Biochemist: The target is cytidine deaminase from Bacillota: MATTELIDLAVQASKNAYVPYSHFPIGAVLVAKDGRVFTGVNVENASFGLTNCGERTAIFKAVSEGALDFEELIVYGETEKPISPCGACRQVMAEFFAEDLKVTLVAKDKSTVVMTVKELLPYSFTDLT

The starting minibinder is: MSKEEVKEIIRSLIEEVEEIAENPDPFDPENQFRLWEIEERAILFLEEYVQQYGDDELRELAYQVYMELKYSVYNNPEKVIERFRRLLELI

This is the structural model for those sequences.
């Protein structure tokens, strides 16, 4: 699936976001190396700690279906500049993604920035022990 | 956690967002590390305080701040700062 088609899929997915508290929908598309595609949206909870970001929703769906090798991730949000994943999502990416996996961050006008997982988490738990 | 401790945390978070506002480059590693720290602290205290003491207005504002911090701080850091200051007023 071409990157523009994946972006459109992320936009369409975001329409299903459960965001009654923030009204800020996010759509994510995760592509596995076996060709499966997993969508995710933010699913909010009255308790902030139980809120699940769109990126994490897609990752957890994929892992629960047995997909562990990934090609790329697309993240869409209605922002003027490409959206930036939160720290918690970056840490989940570090757990399941290769450092060189490409993450395409998409703004409301569909402009993009591509970053690797390593670039998103340059100082994460770099345990030097 | 007392109201005054919560307010001090919010004031320190405003200072951190002001640092991002001075150079709002999402690709600067120092900004990325700073934002990660801000988000962790904001989630911990906002959830504890808003769950125990928040009315609908405070809860809605806290969610807006949280989402804008996560996804829009580089686009409009001044709006994030304004919303944090409104949180101070409601607490």
């Amino acid at each position: 699936m071409a990157t523009t088609e994946l972006i459109d899929l992320a936009v369409q997915a975001s329409k299903n976001a459960y965001v009654p508290y923030s009204h800020f929908p996010i759509g994510a598309v995760l592509v596995a190396k076996d060709g499966r595609v997993f969508t995710g949206v933010n699913v909010e909870n009255a308790s902030f700690g139980l809120t699940n970001c769109g990126e994490r929703t897609a990752i957890f769906k994929a892992v629960s279906e047995g997909a562990l090798d990934f090609e790329e991730l697309i993240v869409y949000g209605e922002t003027e500049k490409p959206i930036s994943p939160c720290g918690a999502c970056r840490q989940v990416m570090a757990e399941f993604f290769a450092e060189d996996l490409k993450v395409t961050l998409v703004a409301k006008d569909k402009s993009t920035v591509v970053m690797t997982v390593k670039e998103l988490l340059p100082y994460s738990f770099t345990d030097l022990t | 956690m007392s109201k005054e401790e919560v307010k001090e945390i919010i004031r320190s978070l405003i200072e951190e967002v002001e640092e991002i506002a001075e150079n709002p480059d999402p690709f600067d590693p120092e900004n990325q590390f700073r934002l990660w720290e801000i988000e962790e602290r904001a989630i911990l205290f906002l959830e504890e305080y808003v769950q125990q003491y928040g009315d609908d207005e405070l809860r809605e504002l806290a969610y807006q701040v949280y989402m804008e911090l996560k996804y829009s701080v580089y686009n409009n850091p001044e709006k994030v700062i304004e919303r944090f200051r409104r949180l101070l007023e409601l607490i």

Structural biologist: Every structure and binding outcome here is predicted by a model, not measured.

Biochemist: What does W36F+I43V+N75F do to the binder?

Structural biologist: It comes out about level in the prediction, so the start remains the running best. In helix 2, F36 keeps target G87 but loses F125, and V43 picks up target F48. Loop residue F75 extends its contacts from target K81 to P82, I83 and V113. Gains and losses may cancel.

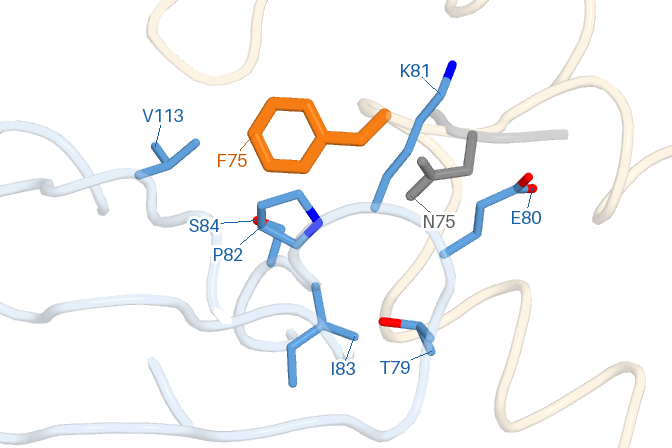
N75F beside target K81, P82, I83 and V113, with the old side chain gray, the new orange and target residues blue. These views use one predicted model apiece and draw its polar contacts as dashes; the text goes by what most predictions agree on, which may be fewer bonds.

Biochemist: And F27W+Q32D+K70I?

Structural biologist: That falls behind in the prediction, with no reliable placement on the target. Binder F27 loses its fit against target V113 and M115, perhaps because tryptophan is bulkier, and D32 could put negative charge near target E119. Removing K70's charge near target R56 does not rescue the combination.

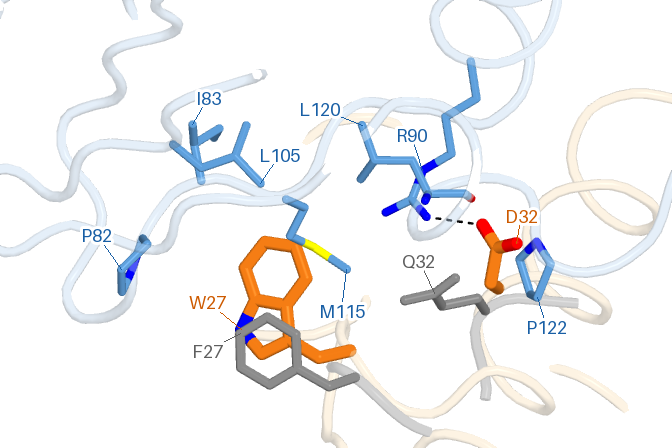
F27W and Q32D near target R90, M115, L120 and P122.

Biochemist: What about E47R+E60D+Y63S?

Structural biologist: It is less likely to bind, by the model, and its position is uncertain. In helix 3, Y63 lies against target Y21, S22, E44, A46 and F48, a surface serine probably cannot cover. Binder E47's hydrogen bond to the target G49 backbone may go too.

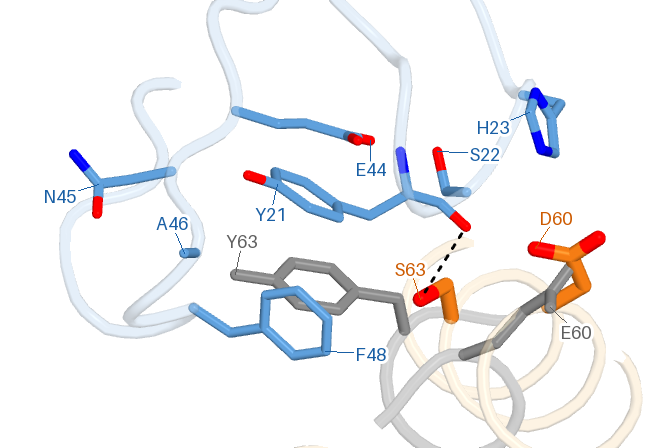
Y63S and E60D near target Y21, S22, H23 and F48.

Biochemist: How does W36M+Y63H+Q64R fare?

Structural biologist: The prediction is essentially unchanged, and the start stays. M36 holds target F125 but lets go of G87. H63 still meets target Y21, S22 and F48, suggesting a smaller ring can serve, while R64 adds a hydrogen bond to the target S22 backbone.

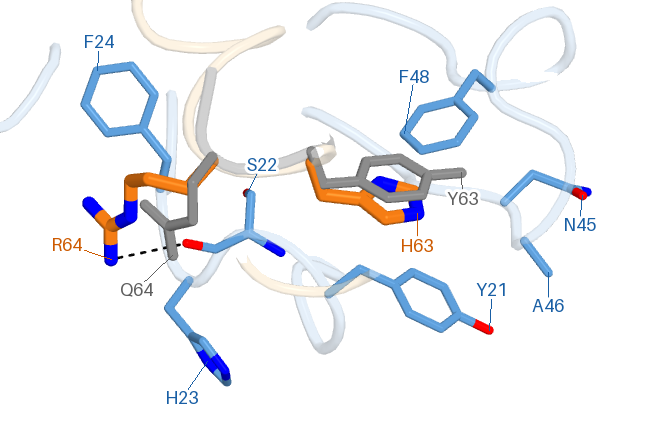
Y63H and Q64R beside target Y21, S22 and F48.

Biochemist: What happens with Q32I+E68R+Y71H?

Structural biologist: It comes out far ahead in the prediction and becomes the running best. Where glutamine only grazed the target, I32 makes a nonpolar contact with P122. H71 keeps tyrosine's contacts with target F24, I26 and I83 and adds hydrogen bonds to the S84 backbone. R68 remains peripheral. Better packing and polar pairing plausibly help, though no mutation is tested alone.

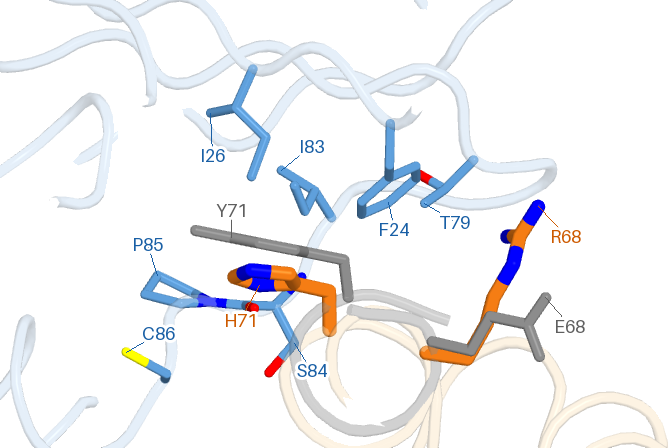
Y71H and E68R near target F24, I26, I83 and S84.

Biochemist: Building on that, L46G+E60Y+A62I?

Structural biologist: It drops far behind in the prediction, without a dependable pose. Binder L46 and A62 both touch target F48. Glycine removes a side chain and can weaken the helix, while isoleucine may crowd the ring. Tyrosine also replaces E60, which hydrogen-bonds to target H23.

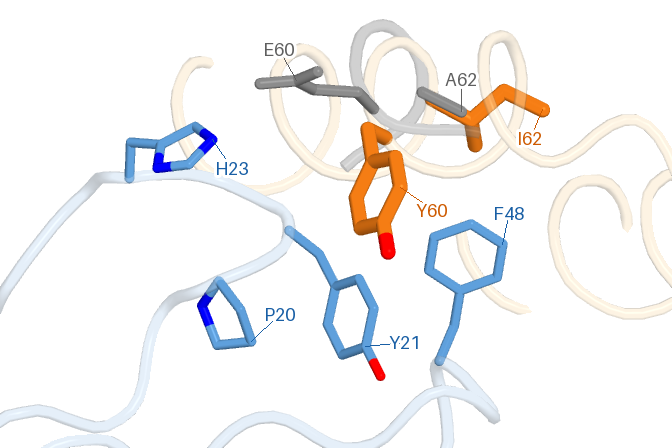
E60Y and A62I near target H23 and F48, with the variant laid onto the earlier design's pose.

Biochemist: And F27E+W36Q+H71L?

Structural biologist: By the model, it is much less likely to bind, and no clear complex forms. E27 could repel target E119. Glutamine lacks the broad ring that W36 sets against target G87, A88, Q91, L121 and F125, and leucine's side chain cannot hydrogen-bond to target S84.

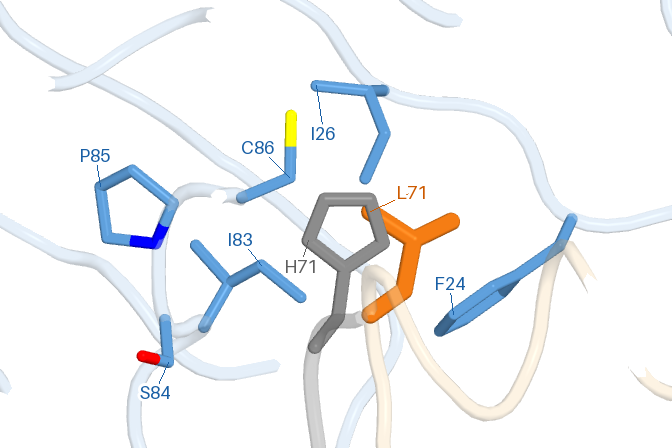
H71L among target F24, I26, I83 and S84.

Biochemist: What about F27W+W36M+Q64R?

Structural biologist: This also lands far behind in the prediction, with no trustworthy placement. W36M and Q64R appeared in a neutral design, which casts suspicion on W27, at the spot facing target M115 and E119. But W36 now touches more of the target, so replacing it may cost more.

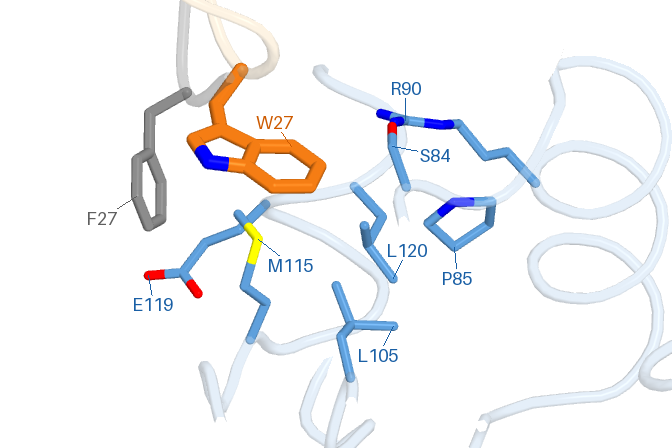
F27W near target L105, M115 and E119.

Biochemist: How about W36E+E47D+N76L?

Structural biologist: The prediction puts it far behind. E36 merely brushes target G87, giving up tryptophan's wide contact, and loop residue L76 loses asparagine's hydrogen bond to target E80. D47 trades a bond to the target G49 backbone for bonds to S47 and F48, so the losses probably lie elsewhere.

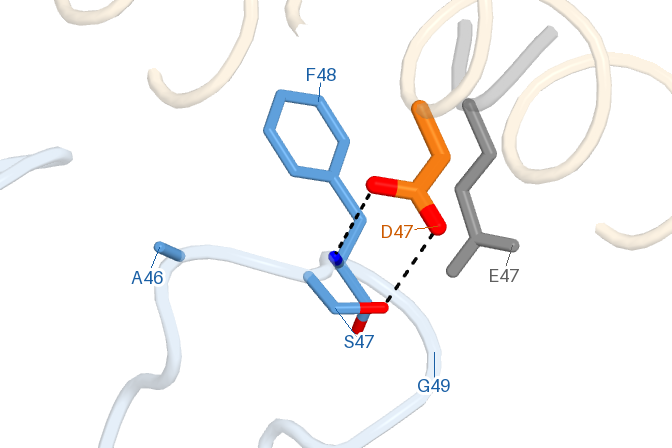
E47D beside target S47, F48 and G49.

Biochemist: And Q51L+R59Y+M67Q?

Structural biologist: It is far less likely to bind, by the model, which cannot place it firmly. Binder Q51 has little contact to lose. However, R59 hydrogen-bonds to the target A46 backbone, and M67 rests against target S22 and F24, whose ring may suit methionine better than polar glutamine.

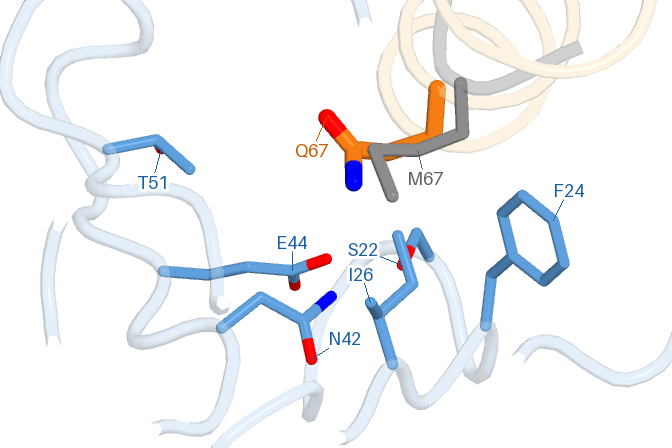
M67Q near target S22 and F24.

Biochemist: What does W36M+E47D+Q51Y give?

Structural biologist: A design far behind in the prediction. D47 bonds to the backbone of target F48 and G49, and Y51 reaches target A46, but M36 retains only target G87. Binder N75 and N76 also lose hydrogen bonds. Shrinking residue 36 again looks costly.

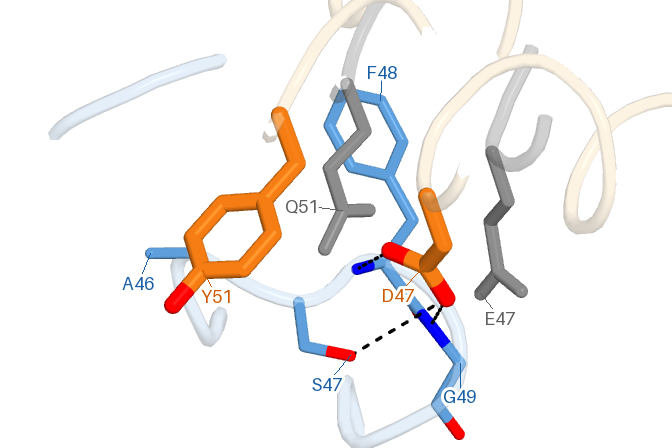
E47D and Q51Y beside target A46, S47, F48 and G49.

Biochemist: And F33Y+E47D+N75F?

Structural biologist: It is much more likely to bind, by the model, and becomes the running best. In helix 2, Y33 keeps phenylalanine's contacts and adds hydrogen bonds to the backbone of target P122 and Y123, as its hydroxyl allows. D47 bonds to target S47 and F48 instead of G49. F75 exchanges a hydrogen bond for contact with target P82, S84 and V113. D47 and F75 appeared earlier without a gain, but always with W36 replaced, so credit stays shared.

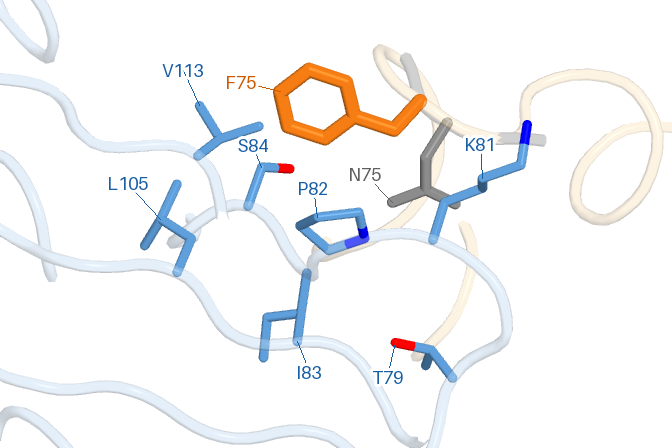
N75F beside target P82, S84 and V113.

Biochemist: From there, F27W+L46H+Q51Y?

Structural biologist: It comes out far behind in the prediction. W27 leaves target E119 and reaches S84, L105 and V113, while H46 still touches target F48 and Y51 meets A46. Meanwhile binder I32 loses target P122, and E39 loses C86 and G87. The larger ring may displace helix 2.

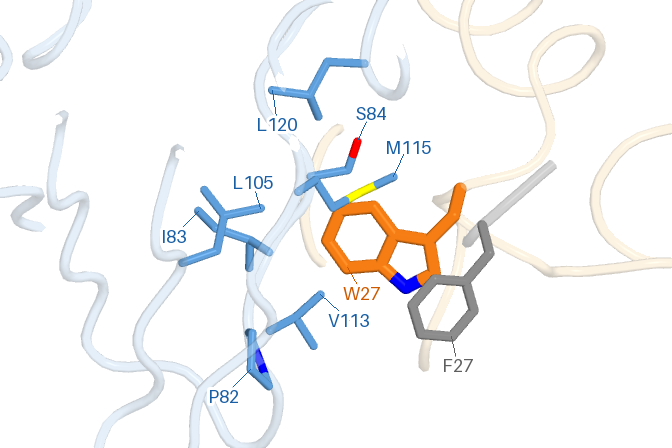
F27W near target L105, V113 and M115, with the old binder laid onto the new pose.

Biochemist: What about F27K+I43A+N76E?

Structural biologist: That comes out ahead in the prediction and is carried forward as the running best. K27 gives up target M115 but forms a salt bridge with E119. E76, unlike the loosely placed asparagine, hydrogen-bonds to the backbone of target E80 and K81, despite E80's like charge. A43 sheds most contact with target F48 and G49. The polar gains plausibly outweigh that.

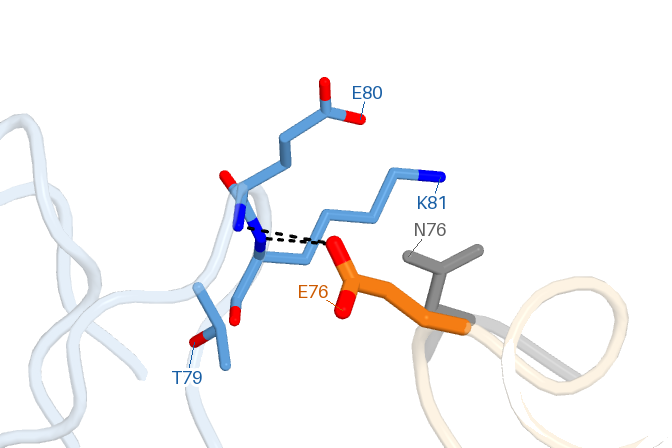
N76E beside target T79, E80 and K81.

Biochemist: And K27F+I32E+Y63L?

Structural biologist: By the model, binding becomes far less likely, and the pose is unresolved. F27 cannot make the salt bridge to target E119, E32 brings charge against target P122, and L63 lacks the ring and hydroxyl that engage target Y21, F48 and N45. Any of these could contribute.

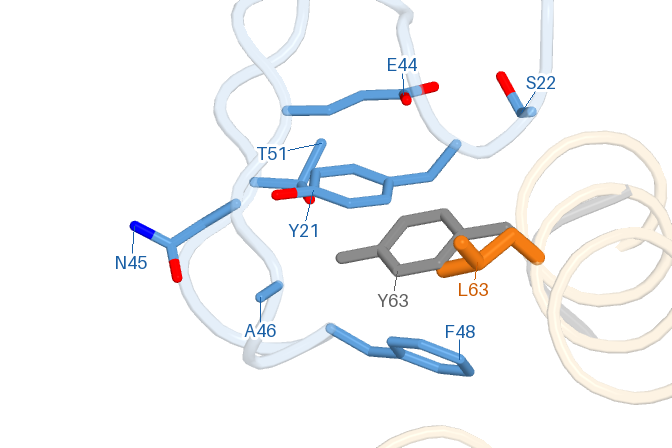
Y63L near target Y21, S22, N45 and F48.

Biochemist: How does P26T+R68Y+K70H do?

Structural biologist: It slips behind in the prediction. Loop residue T26 adds a hydrogen bond to target R90, and H70 keeps target C86. Y68 settles against target F24, but binder H71 loses that contact and I32 loses target R90. New contacts may simply displace useful ones.

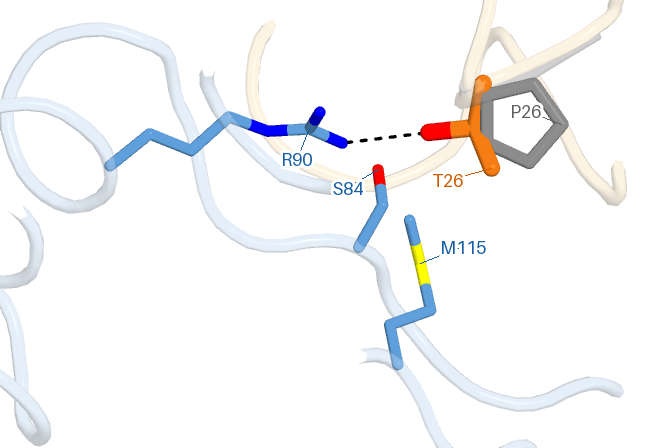
P26T beside target S84, R90 and M115.

Biochemist: And P26F+R68Q+E76Q?

Structural biologist: It is less likely to bind, by the model. F26 gains target V113 but loses the backbone hydrogen bond to R90, and Q68 stays marginal. Q76 removes the like charge near target E80, yet also the bonds to the E80 and K81 backbone, which may matter more.

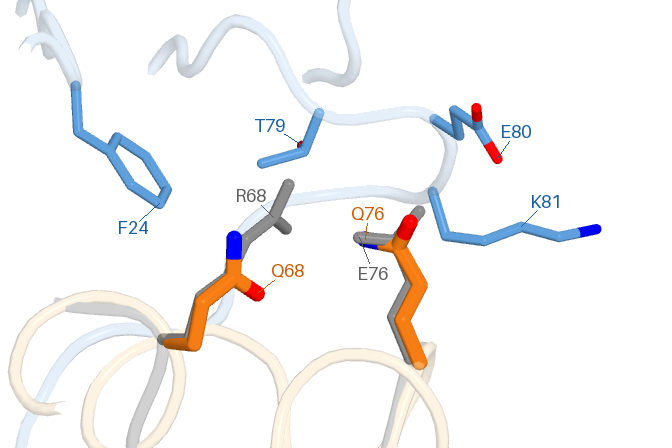
E76Q and R68Q near target F24, T79, E80 and K81.

Biochemist: What about N23T+I32L+E37Q?

Structural biologist: It ends up far behind in the prediction. Binder positions 23 and 37 have no lasting target contact before or after. L32 keeps target P122 but loses R90, and binder P26 and Y33 lose hydrogen bonds to R90 and P122. Isoleucine's shape may matter, though the contacts don't fully explain so large a drop.

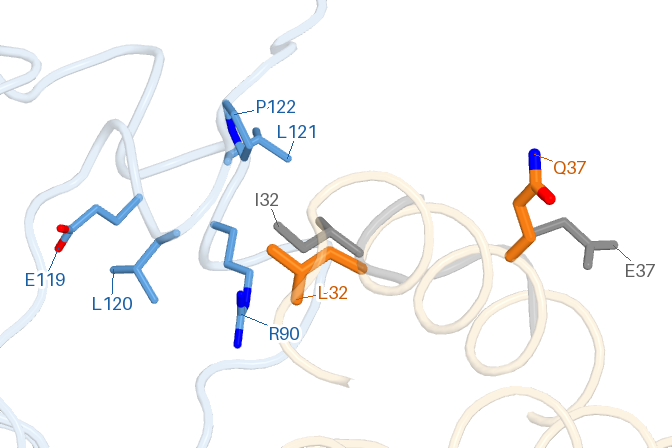
I32L and E37Q near target R90, L121 and P122.

Biochemist: Which design is best overall?

Structural biologist: The one combining Q32I+E68R+Y71H, F33Y+E47D+N75F and F27K+I43A+N76E. It comes out far ahead of the start in the prediction, with a confidently modelled interface: MSKEEVKEIIRSLIEEVEEIAENPDPKDPENIYRLWEIEERAALFLDEYVQQYGDDELRELAYQVYMRLKHSVYFEPEKVIERFRRLLELI

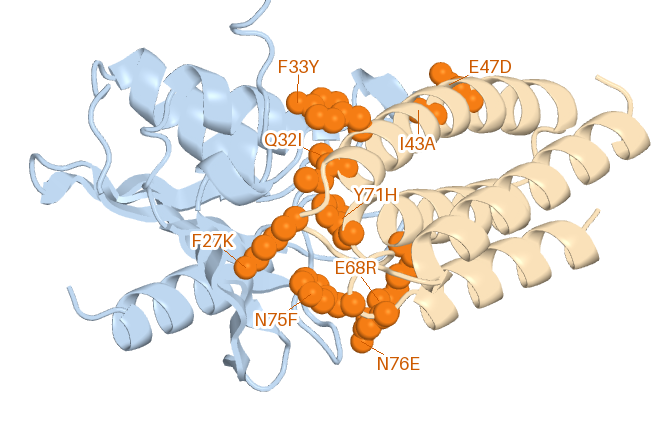
The whole final complex, target pale blue and binder pale orange, with side chains that differ from the start as orange spheres.

Biochemist: So what does this target want from a binder?

Structural biologist: The predictions favor nonpolar contact combined with hydrogen bonds to the target's backbone, although the mutations all come in groups. On helix 2, they favor tryptophan at 36 over target G87 to Q91 and F125, isoleucine at 32 against target R90 and P122, and tyrosine at 33 bonding to target P122 and Y123. Around target F48, they favor leucine at 46, aspartate at 47, alanine at 62 and a polar ring at 63. Methionine at 67 and histidine at 71 cover target F24, with the histidine also bonding to S84.

In the loops, the predictions favor proline at 26 by target R90, lysine at 27 facing target E119, phenylalanine at 75 against target V113, and glutamate at 76 by the backbone of target E80 and K81. They disfavor designs with tryptophan at 27, acidic residues at 27 or 32, serine or leucine at 63, or a smaller residue at 36 once the tryptophan is well seated. Added contacts are no predicted benefit if established ones are lost.